User: The target is the SMP-30/Gluconolactonase/LRE-like region domain-containing protein from Strongylidae.

Target sequence: MHSQHTLALLHVVDVPLWTAADNFYVDPDGVLWTAAHPVIKKAFEHFGNCDDLSIHSPSQVLRIKFSDDFKTWEITEPFADDGRFISASSIAVPFKNQLLIGSVCRELVHCDIRSDTI

Starting minibinder: LSTLKIFILITPDGTEYLVVGEFDDDDDGDRYFFRAVAVRRRNDDDGDDEELSVELYPYSDDPDEIDAITINGEPVNVANQ

Modelled complex:
């Protein structure tokens, strides 16, 4: 149906991170998940050498929960790895009690989410 | 380093969607990458929080000003606040 002619877009807040976020996922509760590259220089080196399994890049997943008015937020880190389990995490999606993590150069992995990080 | 830009998209019927965009402004003059995800925030009782495919197109010289927006591939008119 084509009834929407005018929408309002309100910028609410900027969330500065200490890391380089890749893809995002917003879960049904409105919680933001992102896979991130905490050492971006290693991520670029890893991407340039996908076939070399000895070239790793750290992986990180952040969970960002907003207040009801979106002006404050809380960040936790449900997953972090020095690159040996998975390198250069690019997407992270929670499903039930697990976190499904993907990357450009590597296969998907999954891990349990500890209840104290959600 | 990323800075996430958080928007609320409000439809004429009052439905609110969370839109998350990202840009990197820290160094080499590369402008912006906006990735946007919109999820309905009105209520959890309709059984599926619809995720809309939202693309934001900021002006090249001002990432706080949105030039165009598409929702599920369809351009829409937006009154920036």
């Amino acid at each position: 149906m084509h009834s929407q002619h005018t929408l309002a877009l309100l910028h609410v807040v900027d969330v500065p991170l200490w890391t380089a976020a890749d893809n995002f996922y917003v879960d049904p509760d409105g919680v933001l998940w992102t896979a991130a590259h905490p050492v971006i220089k290693k991520a670029f080196e890893h991407f340039g050498n996908c076939d070399d399994l000895s070239i790793h890049s750290p992986s990180q997943v952040l969970r960002i929960k907003f207040s009801d008015d979106f002006k404050t937020w809380e960040i936790t880190e449900p997953f972090a790895d020095d690159g040996r389990f998975i390198s250069a995490s690019s997407i992270a999606v929670p499903f039930k009690n697990q976190l499904l993590i993907g990357s450009v150069c590597r296969e998907l992995v999954h891990c349990d989410i500890r209840s104290d990080t959600i | 380093l990323s800075t996430l830009k958080i928007f609320i998209l409000i439809t004429p019927d009052g439905t609110e969607y969370l839109v998350v965009g990202e840009f990197d402004d820290d160094d080499d003059g590369d402008r912006y990458f906006f990735r946007a995800v919109a999820v309905r925030r009105r209520n959890d009782d309709d059984g599926d929080d619809e995720e809309l495919s939202v693309e934001l197109y900021p002006y090249s010289d001002d990432p706080d000003e949105i030039d165009a927006i598409t929702i599920n591939g369809e351009p829409v008119n937006v009154a920036n606040q």

Reply: None of these binders has been made or assayed, so every structure and outcome here is a computed prediction.

User: What does the first round, D49N+A79I in the binder, do?

Reply: The modelled interface improves, and this design becomes the parent. Binder D49, in a loop, has no lasting target contact, whereas N49 hydrogen-bonds to the backbone of target D27. On the binder's sixth strand, I79 keeps alanine's backbone pairing with target L7, extends it to L9 and rests against T6. Removing a charge near an acidic residue and adding a strand-friendly side chain could both help.

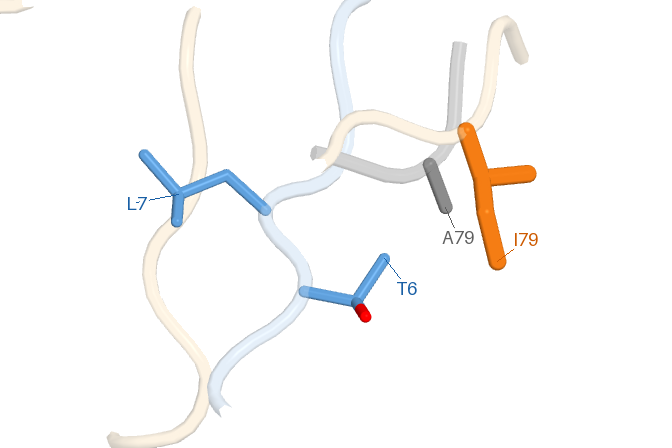
A79I beside target T6 and L7, with the old side chain gray, the new one orange and target residues blue. Here and below, any dashes link polar atoms that lie close in one sampled model; a bond that most other predictions lack is treated as absent in the text.

User: How does F7W+R41S fare on that parent?

Reply: It underperforms in silico. On the binder's first strand, W7 covers the same target residues as phenylalanine, L9, L10 and H11, so the larger ring finds no new partner. S41 gives up arginine's faint contact with target D68 and F70. Either change could be responsible.

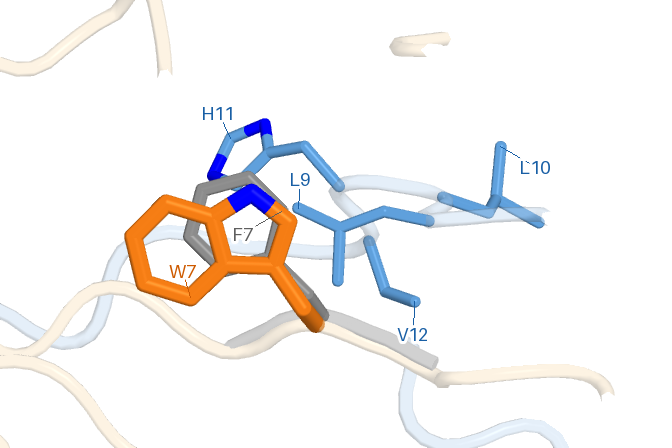
F7W with target L9, L10, H11 and V12.

User: And L9K+V20I?

Reply: The modelled interface deteriorates sharply. Binder L9 lies against target L7 and L9, but lysine keeps only L9, and neighboring binder I10 loses its backbone bond to target A8. On the second strand, I20 retains target L32 but drops F24. A charge among leucines plausibly disturbs the strand pairing, though the two changes aren't separated.

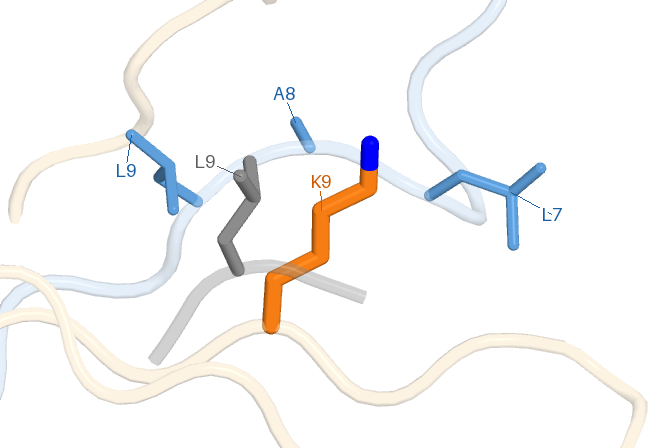
L9K with target L7, A8 and L9.

User: What about P12Q+Q81F?

Reply: This pair is predicted to weaken binding. Binder position 12, in a loop, only grazes the target around H5 and T6 with either residue. At the binder's C-terminus, F81 preserves glutamine's backbone bond to target L9 and its contacts with A8 and L10, but no longer nestles against L9. The ring may fit less well than a flexible chain.

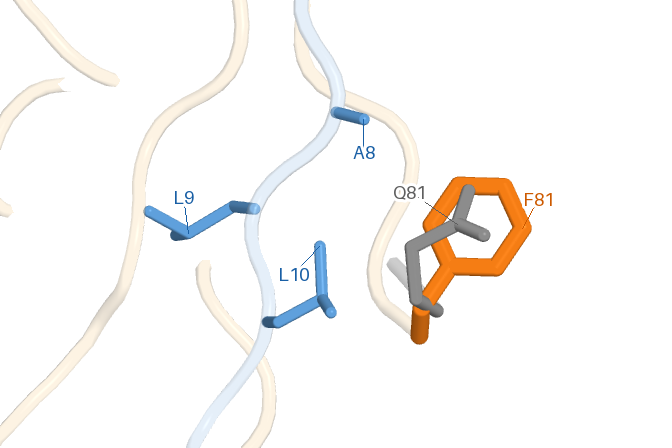
Q81F with target A8, L9 and L10.

User: What happens with N49D+I79T?

Reply: It is predicted to be harmful. Restoring binder D49 removes the hydrogen bond to target D27's backbone, leaving a glancing contact with P28. T79 maintains the backbone pairing with target L7 and L9 but loses T6. This agrees with the first round, without showing whether asparagine or isoleucine matters more.

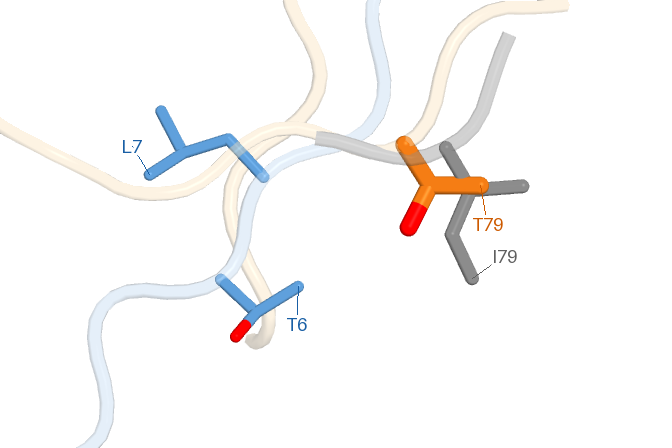
I79T with target T6 and L7.

User: How about I6Y+I8T?

Reply: The design underperforms badly in silico. Both first-strand positions keep their backbone bonds. Binder Y6 adds target V15 to isoleucine's contacts with V13 and F66, while T8 loses its hold on target V12. Both changes put hydroxyl groups on a hydrophobic surface, where burying them is probably costly.

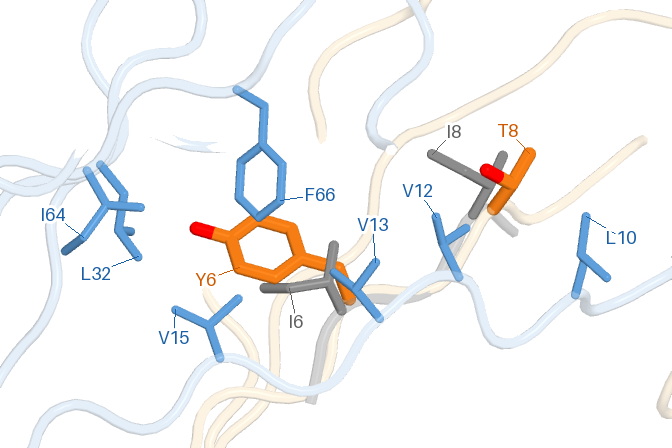
I6Y and I8T with target L10, V12, V13, V15, L32 and F66.

User: What comes of F7Y+L9F?

Reply: Predicted binding is much weaker. Binder Y7 still meets target L9, L10 and H11, and binder F9 still meets target L7 and L9. Elsewhere, binder I69 gains contact with target L9 as binder Q81 loses it. These small shifts don't explain so large a drop.

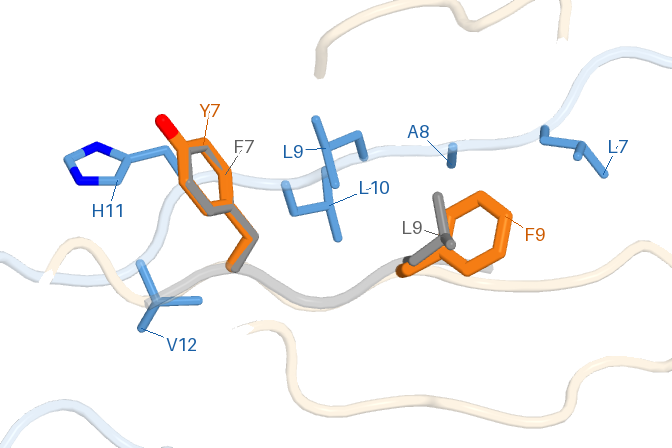
F7Y and L9F with the target stretch from L7 to V12.

User: And I8V+E22W?

Reply: The modelled interface deteriorates. Binder V8 keeps isoleucine's contact with target V12 and also reaches F70. On the second strand, W22 retains target F24 but loses glutamate's contact with A21, and binder V20 comes away from F24. The bulky ring may unsettle that patch, although valine could share the blame.

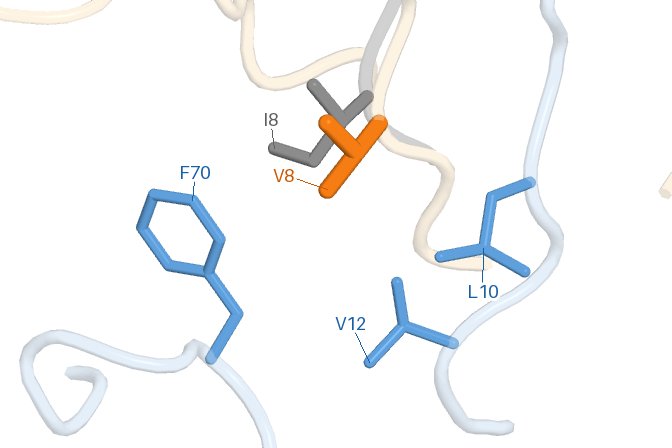
I8V with target L10, V12 and F70.

User: What does K5E+E22D do?

Reply: It is predicted to weaken binding. Binder K5 forms a salt bridge with target D14, and glutamate replaces that attraction with two negative charges side by side. The shorter binder D22 keeps target F24 but loses A21. Repulsion is the likeliest explanation, though it isn't isolated.

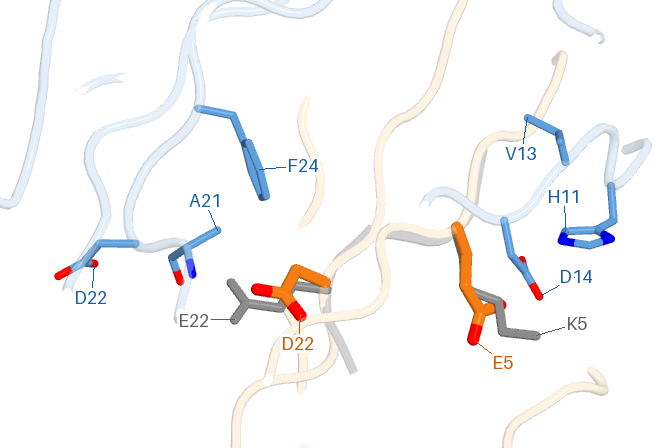
K5E and E22D with target H11, D14, A21 and F24.

User: What about L4R+E22I?

Reply: This underperforms the parent in silico. Binder L4 sits against target L17 and F24. Arginine keeps the backbone pairing with target V15 but exchanges those hydrophobic contacts for a hydrogen bond to target D22's backbone, probably a poor trade. Binder I22 retains target F24 and loses A21.

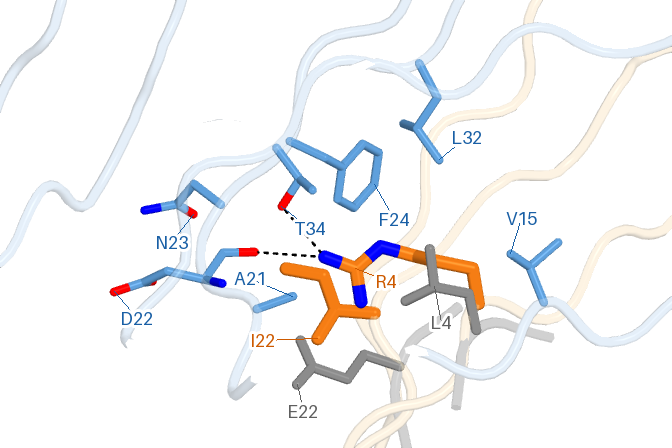
L4R and E22I with target V15, A21, D22 and F24.

User: How does S2N+L4V fare?

Reply: It is predicted to strengthen binding and becomes the parent. Binder V4 retains leucine's contacts with target V15, L17 and F24. In the adjoining loop, N2 keeps the backbone pairing with target L17, gives up serine's bonds to T19 and A21, and touches A20. Binder I6 also gains target V12 and F70. Valine favors strands and, unlike arginine, stays hydrophobic, which may let this segment settle better, but neither change is tried alone.

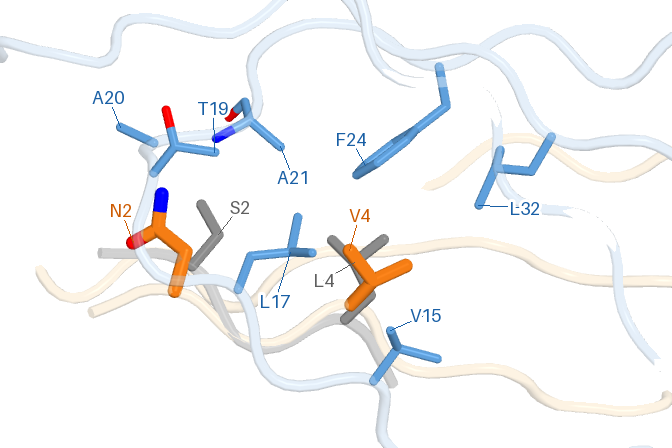
S2N and L4V with target V15, L17, T19, A20, A21 and F24.

User: And K5R+V76A on that parent?

Reply: The design outperforms it in silico, so both changes carry forward. Binder R5 preserves the salt bridge with target D14 and now also lies against H11 and hydrogen-bonds to it. Arginine's broad charged group plausibly serves both partners. In a binder loop, A76 only skims target L7, which valine contacted firmly. Farther off, binder A38 gains target F24 and binder R40 engages V26, so the benefit may be spread out.

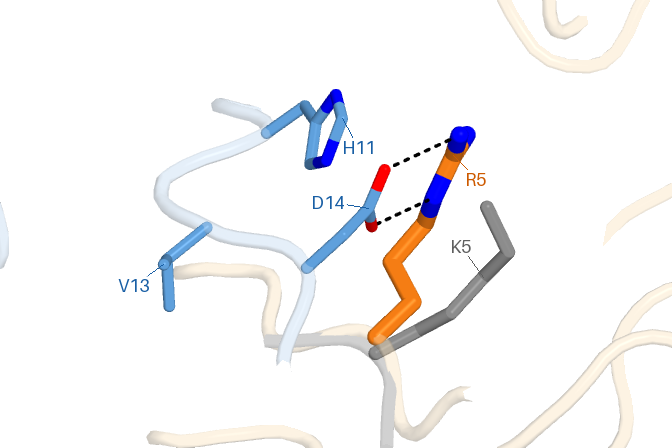
K5R with target H11, V13 and D14.

User: What happens with I8V+V37R?

Reply: The modelled interface deteriorates markedly. Binder V8 keeps its backbone bond to target L10 but trades side-chain contact there for F70. On the third strand, V37 touches target F24, whereas arginine finds no stable partner. Binder A38 also leaves F24, and R5 loses its hydrogen bond to target H11. A long, charged residue probably suits this aromatic patch poorly.

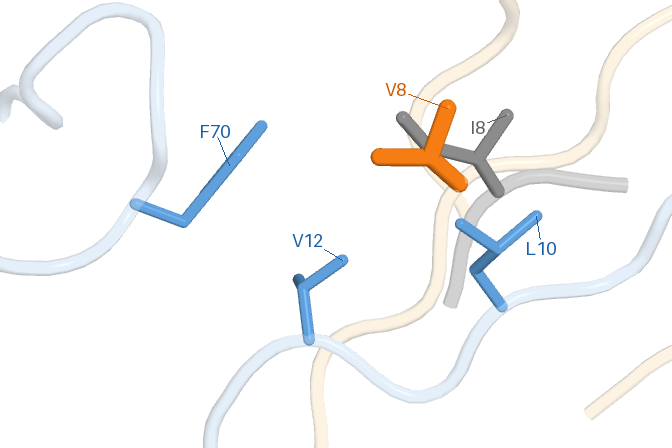
I8V with target L10, V12 and F70.

User: What about F7A+L9K?

Reply: It is predicted to be very harmful, and no reliable bound arrangement emerges, so the new contacts can't be described. In the parent, binder F7 covers target L9 and H11, and binder L9 meets target L7. Removing the ring while adding a charge presumably undermines the middle of the paired strand.

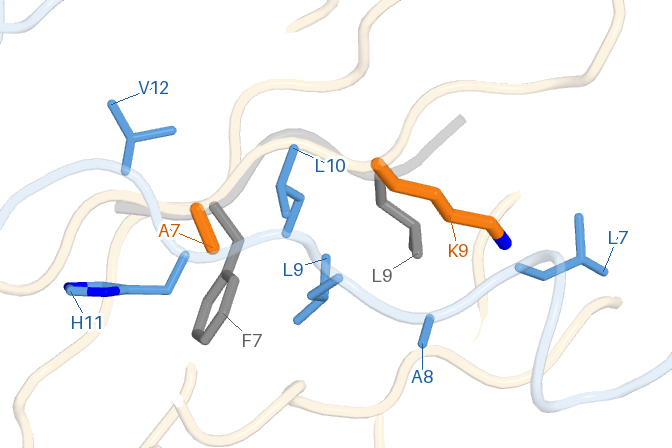
F7A and L9K with the target stretch from L7 to V12.

User: How does R40L+N49Q do?

Reply: It underperforms by a wide margin in silico. Binder R40, on the third strand, runs along target V26, D27 and P28, while N49 touches Y25 and V26. Both hydrogen-bond to V26's backbone. Leucine retains only a nonpolar contact with V26, and glutamine scarcely meets it. Losing those bonds may explain the drop, and Q49 suggests that an amide alone isn't enough.

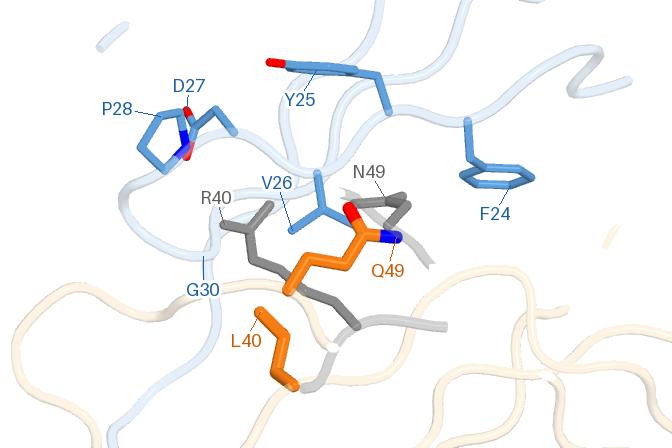
R40L and N49Q with target F24, Y25, V26, D27 and P28.

User: And A38V+Q81M?

Reply: Binding is predicted to weaken greatly. Binder M81 reproduces glutamine's contacts with target A8, L9 and L10. V38, however, loses alanine's contact with target F24, and nearby binder R40 loses its bond to target V26. Binder R5 also stops hydrogen-bonding to target H11. The branched valine may displace the third strand, though methionine can't be cleared.

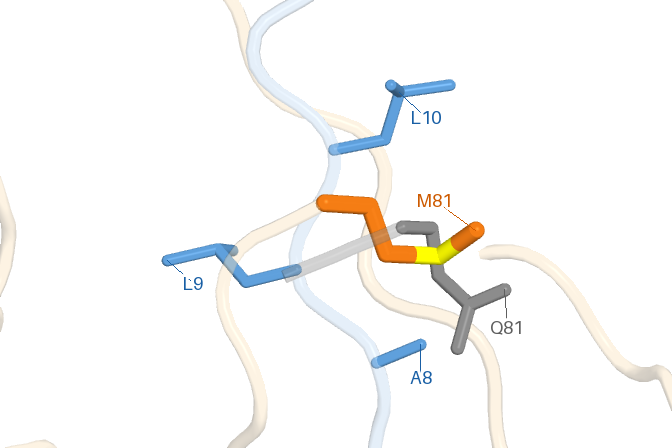
Q81M with target A8, L9 and L10.

User: What does I8T+I69L do?

Reply: The modelled interface deteriorates. Binder T8 holds the backbone bond to target L10 but loses isoleucine's side-chain contacts with L10 and V12. On the fifth strand, L69 loses target L7, as does binder T11. Reduced hydrophobic coverage at both sites is a plausible cause.

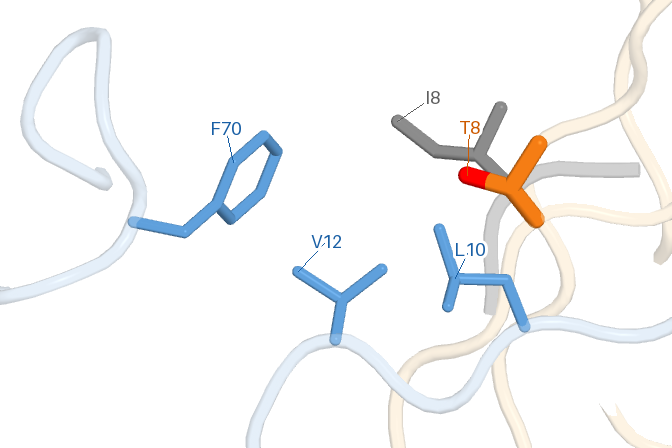
I8T with target L10, V12 and F70.

User: How about N2V+F7W?

Reply: This pair is predicted to be harmful. Binder V2 keeps the backbone pairing with target L17 and touches A20, but lacks the hydrogen bond that N2 makes to T19's backbone in this parent. Binder W7 adds target L10 to L9 and H11, yet binder R5 loses its bond to H11, and V37 and A38 leave target F24. Those losses may outweigh the extra ring contact.

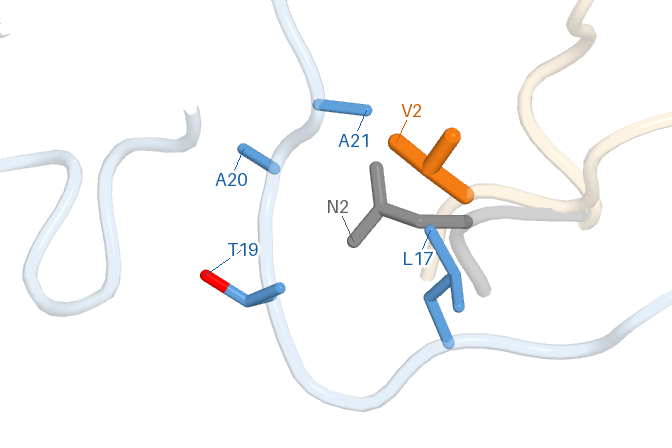
N2V with target L17, T19, A20 and A21.

User: And I6L+L56Y?

Reply: It underperforms the parent in silico. Binder L6 keeps target V13, L32 and F66 and adds F70, but loses both the backbone pairing and the side-chain contact with V12. On the fourth strand, Y56 forfeits leucine's contact with target L9. Isoleucine's branching may suit the paired strand better, though either loss could matter.

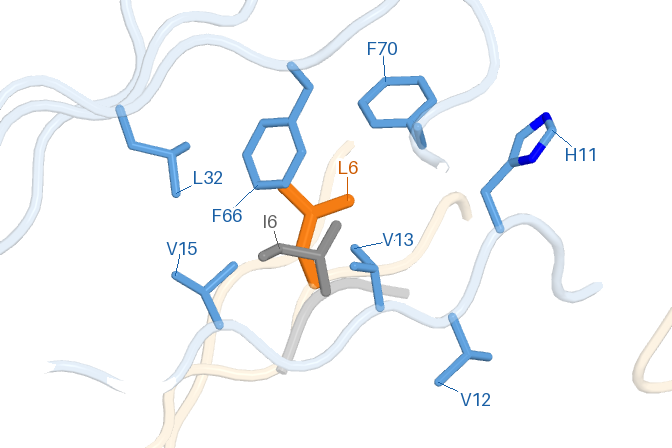
I6L with target V12, V13, L32, F66 and F70.

User: Which design comes out best overall?

Reply: The one carrying S2N+L4V+K5R+D49N+V76A+A79I. It far outperforms the starting design in silico, and its interface is predicted with confidence.

Its sequence: LNTVRIFILITPDGTEYLVVGEFDDDDDGDRYFFRAVAVRRRNDDDGDNEELSVELYPYSDDPDEIDAITINGEPANVINQ

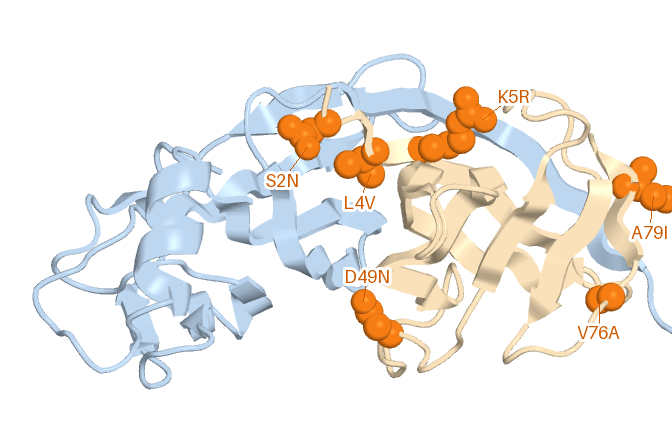
The whole final complex, with the target pale blue, the binder pale orange and side chains that differ from the start as orange spheres.

User: What does this target want from a binder?

Reply: The predictions favor backbone pairing on both sides of the target's N-terminal strand: binder positions 2 to 10 run along target L17 to A8, while 77, 79 and 81 pair with L7 and L9. Because the changes come in pairs, individual preferences remain inferences.

The favored side chains along the first strand are mostly hydrophobic: valine at 4, isoleucine at 6 and 8, phenylalanine at 7 and leucine at 9. Binder V20, V37 and a small A38 cover target F24, while L56, I69 and I79 meet target L9, L7 and T6, respectively. Polar residues are favored where they have partners: arginine at 5 for target D14 and H11, R40 and N49 for the backbone of target V26, N2 for that of T19, and Q81 at the end of the pairing.

The predictions argue against negative charge at binder positions 5 and 49, positive charge at 4, 9 and 37, hydroxyl groups at 6 and 8, and larger aromatic replacements at 7, 9, 22, 56 and 81. Even conservative changes at 6, 8 and 38 appear only in designs that underperform in silico, which suggests that shape matters here as well as hydrophobicity.